Target, a putative bacterial transcriptional regulator: MHALPLPPERCPLARTAAILCDRWTPLILRDLARGLDRFSQLERSVRGISPKTLSTRLKQLEAAGLIRRIESDGSHRRYGLTPRGEALIPLIRAMRDYGRTWLTH

Starting binder, a nanobody (VHH): EVQLVESGGGVVQPGRSLRLSCAASGFELRDYQMHWVRQAPGKGLEWIGNISEGEPPKYNPSLKSLVTISRDDSTNTLYLQMNSLRAEDTAIYYCARLFGIGYPAPDNYWGKGTLVTVSS

Here is the predicted structure of the unmutated complex.
């Protein structure tokens, strides 16, 4: 990739890839849609993620408008997908379907 | 457009079983946590249980032995199996997608409900 006709920041695919193309973000968004909406739940379900990495990713996703904090009566914060975050779920499903078909023995 | 349509309600005799269906459109059931909720005449909403991919279904402890939640991803349909029905199980039964709470109104989706009447 030696030349780009447009800067990556103007390419819709590149902008979407900047959100989804790390090993953690698709798993976090998937698990939020499945009802795992507390930090401790996500830490257990996203195997291998460190608490620092999870905290950083959640802050980044919130700053990007993909998730938000939900106020709670208890001492534990909850997270929810925004409409923009929900719009990514079909893409994440496609990633899982591809892996299920082509990347397992 | 997200839609949920319940069916399978009707009048049944005590002691019988009934299976309710919830047809979903506008999204894939397997991507979201889904709920069954009921409302008996003159009562508040009672949570029955939920289902998510990758986790066993979870149930209201008072109903756990009487109900089973399942889904068929190929038809995008959610099911509620109810056994040993009693008069107190008379209610309107709803399916719901309740995840995404955080925006004020539009992020919870409810079906219209289906009435189950348990009567001799």
């Amino acid at each position: 990739m030696h030349a780009l006709p447009l800067p990556p920041e103007r390419c819709p695919l590149a902008r979407t890839a900047a959100i989804l193309c790390d090993r953690w973000t698709p798993l976090i968004l998937r698990d939020l849609a499945r009802g795992l909406d507390r930090f401790s739940q996500l830490e257990r379900s996203v195997r291998g993620i460190s608490p620092k990495t999870l905290s950083t990713r959640l802050k980044q996703l919130e700053a990007a408008g993909l998730i938000r904090r939900i106020e709670s009566d208890g001492s534990h914060r909850r997270y929810g997908l925004t409409p923009r975050g929900e719009a990514l779920i079909p893409l994440i499903r496609a990633m899982r379907d591809y892996g299920r078909t082509w990347l397992t023995h | 457009e997200v839609q949920l349509v319940e069916s399978g309600g009707g009048v049944v005799q005590p002691g019988r079983s009934l299976r309710l269906s919830c047809a979903a459109s506008g999204f894939e059931l397997r991507d979201y946590q889904m709920h069954w909720v009921r409302q008996a005449p003159g009562k508040g909403l009672e949570w029955i249980g939920n289902i998510s991919e990758g986790e066993p279904p979870k149930y209201n402890p008072s109903l756990k032995s009487l109900v089973t939640i399942s889904r068929d991803d190929s038809t995008n349909t959610l099911y509620l199996q109810m056994n040993s029905l009693r008069a107190e199980d008379t209610a309107i039964y709803y399916c719901a997608r309740l995840f995404g709470i955080g925006y004020p109104a539009p992020d919870n989706y409810w079906g219209k409900g289906t009435l189950v009447t348990v009567s001799s």

The site had an arginine-rich side, made of target R34, R93 and R96 near the nonpolar A33 and I89, and a more mixed side, made of target R68, I70, G80, L81, P83 and the acidic E86. The binder's CDR1 and CDR2 loops faced the first, and CDR3 faced the second. Numbering ran sequentially along each chain, without an antibody scheme. All structures and binding outcomes here were computer predictions, and none was measured.

Step 1 replaced D with Q at position 31, in CDR1, and the variant was predicted to bind far less avidly than the starting design. Binder D31 had rested against target I89 and R93 and formed a salt bridge with the latter. The variant could not be placed reliably on the target, so the cause had to be inferred: glutamine is polar but lacks the charge that pairs with arginine.

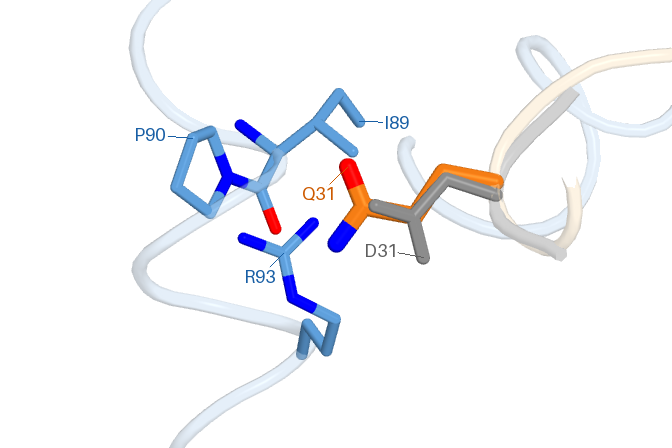
D to Q at position 31, overlaid on the earlier pose, with the old side chain gray, the new one orange and target I89, P90 and R93 blue. Each close-up shows one of several predicted models, with close polar atoms joined by dashes; the text goes by what most predictions agree on, which may be fewer bonds.

Step 2, F to L at position 99 in CDR3, bound about as well as the start in the model and was not kept. The binder's ring had lain against target G80 and L81, whereas leucine only grazed those residues, I70 and E86. A new contact between binder Y32 and target E86 may have offset the looser fit.

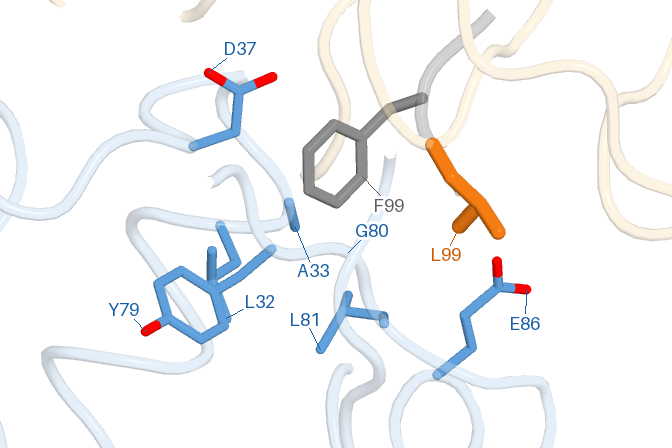
F to L at position 99, near target G80, L81 and E86.

Step 3 combined E to Y at position 53 with F to V at position 99, and the variant was expected to fall far short of the start. Binder E53, in CDR2, had formed a salt bridge with target R34, and F99 had covered target G80 and L81. No dependable pose emerged, and the effects of the two replacements could not be separated.

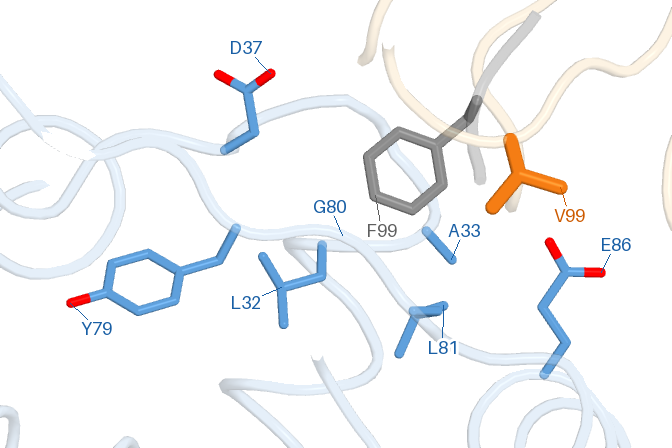
F to V at position 99, near target A33, G80 and L81.

Step 4 made R to S at position 97 and I to W at position 101, which greatly weakened the modelled interface. Binder R97 had paired with target E86, while I101 had made no stable contact. The variant's placement was uncertain. The lost charge pair, the added bulk in CDR3 or both could have been responsible.

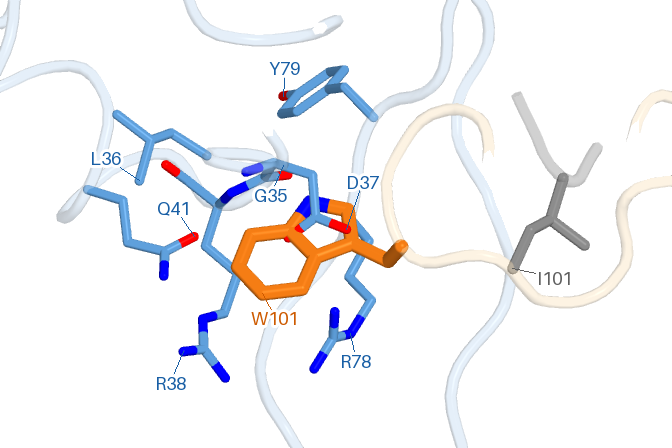
I to W at position 101, overlaid on the earlier pose near target L36, D37 and Y79.

Step 5, Q to H at position 33 with E to S at position 53, gave a binder predicted to hold the target far less avidly than the start. Binder Q33 had lain along target R34 and G35, with a backbone-to-backbone hydrogen bond to target A33. Both replacements thus altered the surroundings of target R34, one by removing its salt bridge partner, but there was no trustworthy pose to show which mattered.

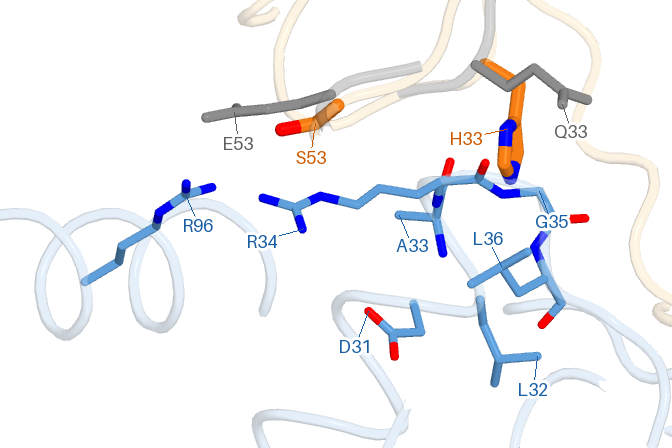
Q to H at position 33 and E to S at position 53, overlaid on the earlier pose near target A33, R34 and G35.

Step 6 paired S to W at position 52 with E to Y at position 53, and computed binding was far worse than for the start. The small binder S52 had hydrogen bonded to the backbone of target R34, whose side chain paired with binder E53. Two aromatic rings may have crowded this spot, although their positions remained unresolved.

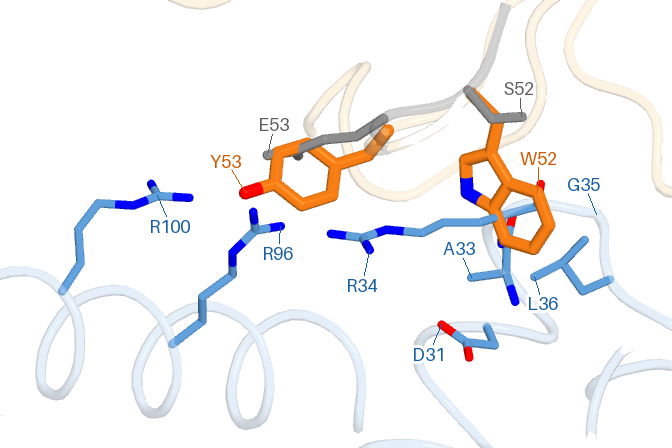
S to W at position 52 and E to Y at position 53, overlaid on the earlier pose near target R34 and G35.

Step 7 made E to W at position 53 alone, and the variant was expected to trail the start by a wide margin. It had no convincing pose. The replacement both removed the charge facing target R34 and put a large ring there, so either charge or size could have explained the loss.

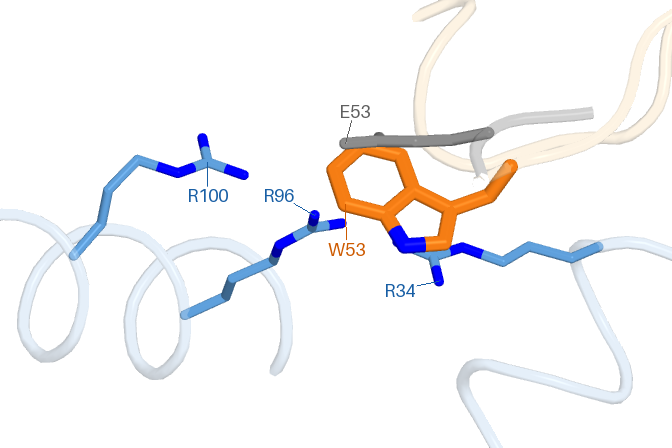
E to W at position 53, overlaid on the earlier pose near target R34, R96 and R100.

Step 8 joined D to I at position 31 with E to A at position 53, and the model reported a much weaker interface. The acids that had paired with target R93 and R34 both became nonpolar, and the binder could not be positioned with confidence. The result fitted step 1 without isolating either replacement.

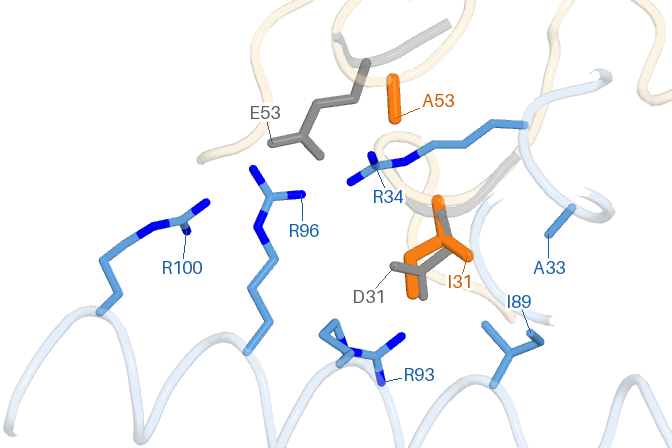
D to I at position 31 and E to A at position 53, overlaid on the earlier pose near target R34, I89 and R93.

Step 9, R to N at position 30 in CDR1, was predicted to bind about as avidly as the start, which remained the best design so far. Binder R30 had formed a salt bridge with target D97 but sat close to the like charges of target R93 and R100. Asparagine hydrogen bonded to R93 instead. Relief from repulsion may have roughly balanced the lost bridge.

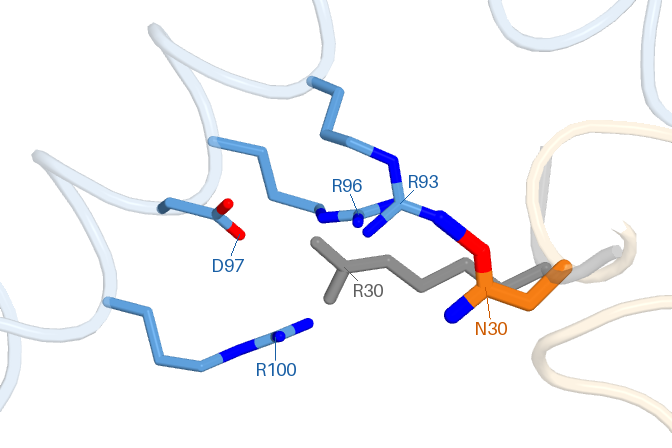
R to N at position 30, near target R93, D97 and R100.

Step 10, R to E at position 30, bound better than the start in the model and became the best design so far. Glutamate formed salt bridges with target R93, R96 and R100. Since neutral asparagine had brought no gain, the benefit probably required attraction to this arginine cluster as well as an end to repulsion.

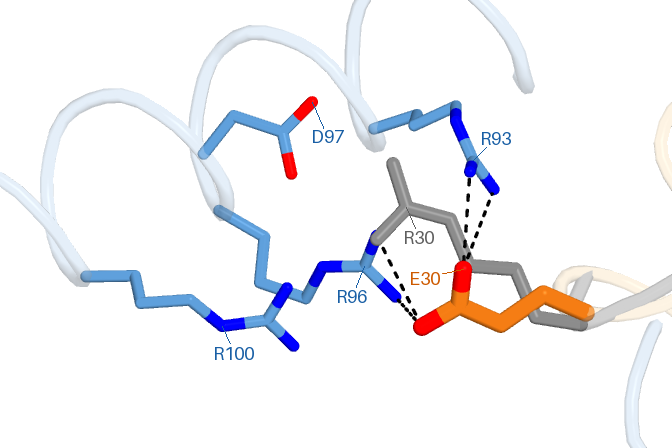
R to E at position 30, near target R93, R96 and R100.

Step 11 added E to L at position 28 and D to N at position 107, and the variant was expected to surpass the E30 design by far. Binder L28 leaned on target R93, as E28 had. In CDR3, binder D107 had paired with target R68 but lain near the like charge of target E86. N107 hydrogen bonded to E86 and the backbone of target L81, and joined binder P106 in contacting target P83. Binder E30 lost its bridge to target R100.

An amide can donate hydrogen bonds where a carboxylate cannot, which offered a plausible explanation, but neither replacement was tested alone. Both were carried forward with E30.

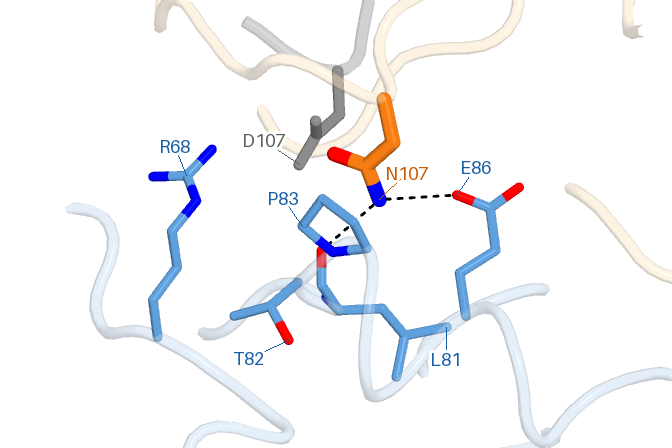
D to N at position 107, near target R68, L81, P83 and E86.

Step 12, R to N at position 97, sharply weakened the predicted interface relative to this new design. The variant had no reliable pose. Asparagine is shorter and neutral, so it could not reproduce the salt bridge from binder R97 to target E86. Together with step 4, this suggested that the pair was an anchor.

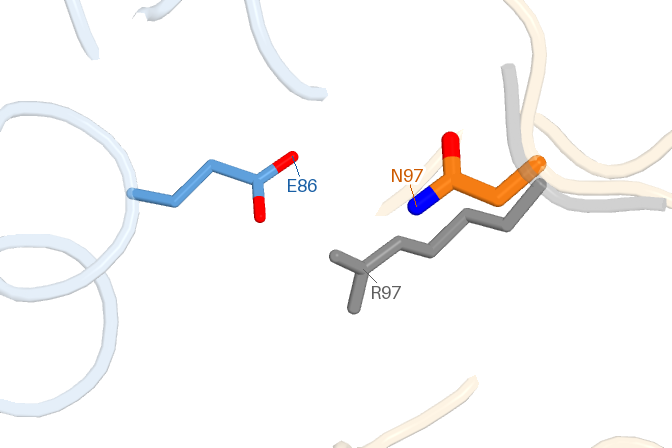
R to N at position 97, near target E86.

Step 13, E to S at position 53, was predicted to bind about as avidly as the best design so far and was not kept. By now binder E53 lay against target R34 without a salt bridge, and serine only brushed it. Binder S52 lost its packing on R34, while binder Y32 and the P104 backbone gained hydrogen bonds to target E86 and R68, respectively. The acid seemed dispensable here, which pointed to bulk in step 7, though charge may have mattered more in the starting design.

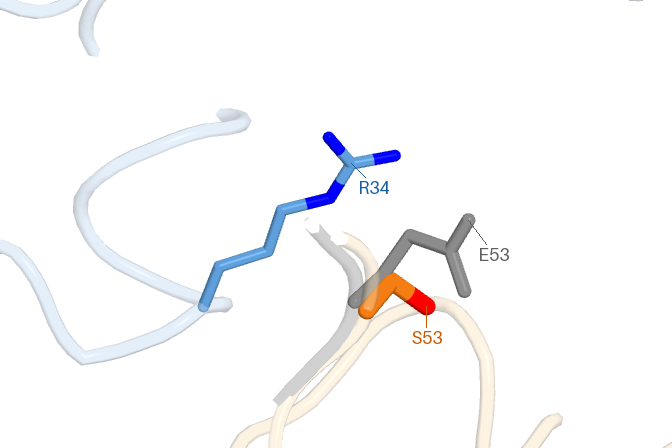
E to S at position 53, near target R34.

Step 14, Y to K at position 103 in CDR3, roughly matched the best design so far in computed binding and was set aside. Binder Y103 had spread over target I70, E71 and S72 and hydrogen bonded to the E71 backbone. Lysine kept only the I70 contact, and binder F99 gained one with target A33. The ring's additional contacts apparently contributed little.

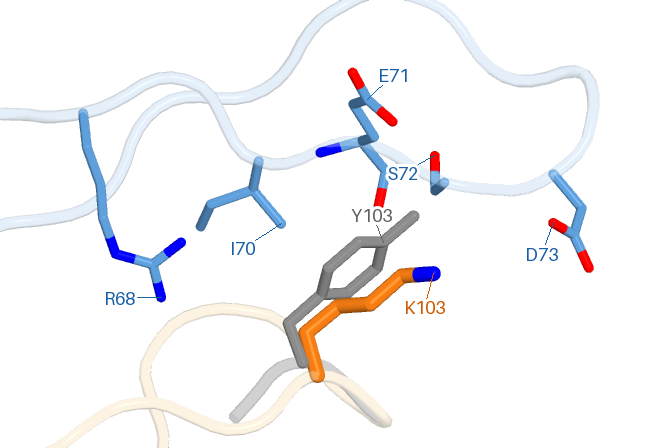
Y to K at position 103, near target I70, E71 and S72.

Step 15 made N to K at position 107, and the variant was expected to fall far below the best design so far. Lysine still touched target P83 but lost the hydrogen bonds to target L81 and E86. Binder Y32 and P106 also lost their packing on target E86 and P83. Despite the nearby acid, a short amide seemed to suit this spot better than a long, positive side chain.

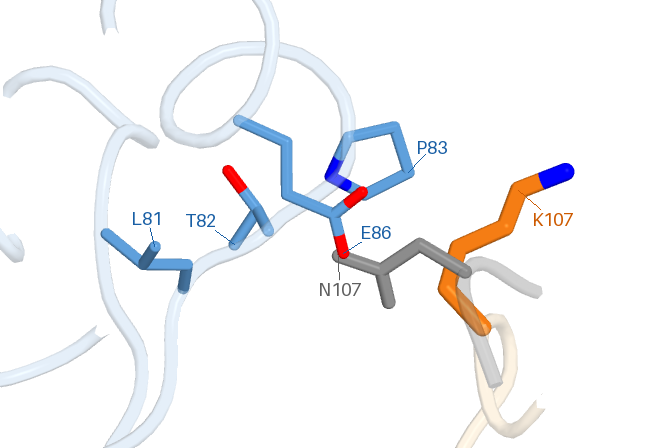
N to K at position 107, near target L81, P83 and E86.

Step 16, D to A at position 31, weakened the modelled interface relative to the best design so far. Binder D31 had bridged to target R93 and R96 and touched I89, whereas alanine only rested on R93. Binder E30 and E53 picked up salt bridges to R93, perhaps softening the loss, but binder L28 lost its packing on R93, as did S52 and E53 on target R34.

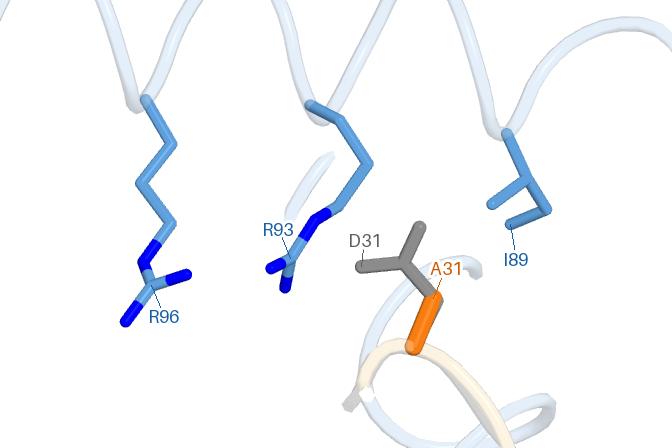
D to A at position 31, near target I89, R93 and R96.

Step 17, F to V at position 99, was predicted to bind more avidly than the best design so far and was kept. Binder F99 had contacted target L81 and made a backbone hydrogen bond to target R68. Valine settled against target I70 and G80 instead. Binder N107 gained packing on target E86, while binder D31 lost packing on target R93 but kept the salt bridge.

Since leucine had made little difference, valine's compact, branched shape may have helped, although the surrounding design had also changed. The same replacement had been part of the predicted loss in step 3, where it came with Y53 in the starting design.

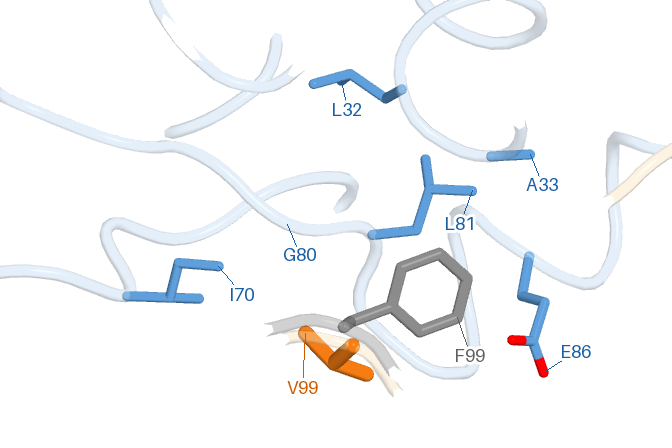
F to V at position 99, near target I70, G80 and L81.

The design from step 17 was the best overall, with a confidently modelled interface and far better predicted binding than the start. It carried E to L at position 28, R to E at position 30, F to V at position 99 and D to N at position 107.

Final sequence: EVQLVESGGGVVQPGRSLRLSCAASGFLLEDYQMHWVRQAPGKGLEWIGNISEGEPPKYNPSLKSLVTISRDDSTNTLYLQMNSLRAEDTAIYYCARLVGIGYPAPNNYWGKGTLVTVSS

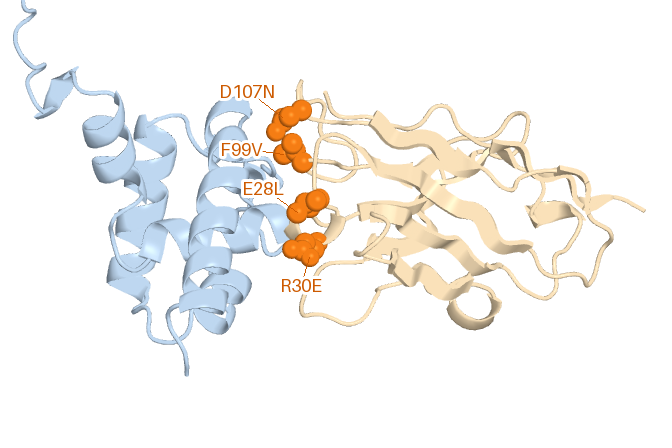
The whole final complex, with the target pale blue, the binder pale orange and the side chains that differ from the start as orange spheres.

The predictions favored acids at binder positions 30 and 31, facing target R93 and R96. Around target E86 they favored arginine at 97 for the salt bridge and a short, neutral amide at 107 that also reached the target L81 backbone. A compact nonpolar side chain suited position 99, against target I70 and G80. Binder L28, Y32, Q33 and S52 supplied further contacts, though their separate contributions were not tested, and serine at 53 and lysine at 103 were tolerated. The predictions argued against removing the charge at 31 or 97, placing lysine at 107, or putting a bulky aromatic residue at 53 beside target R34.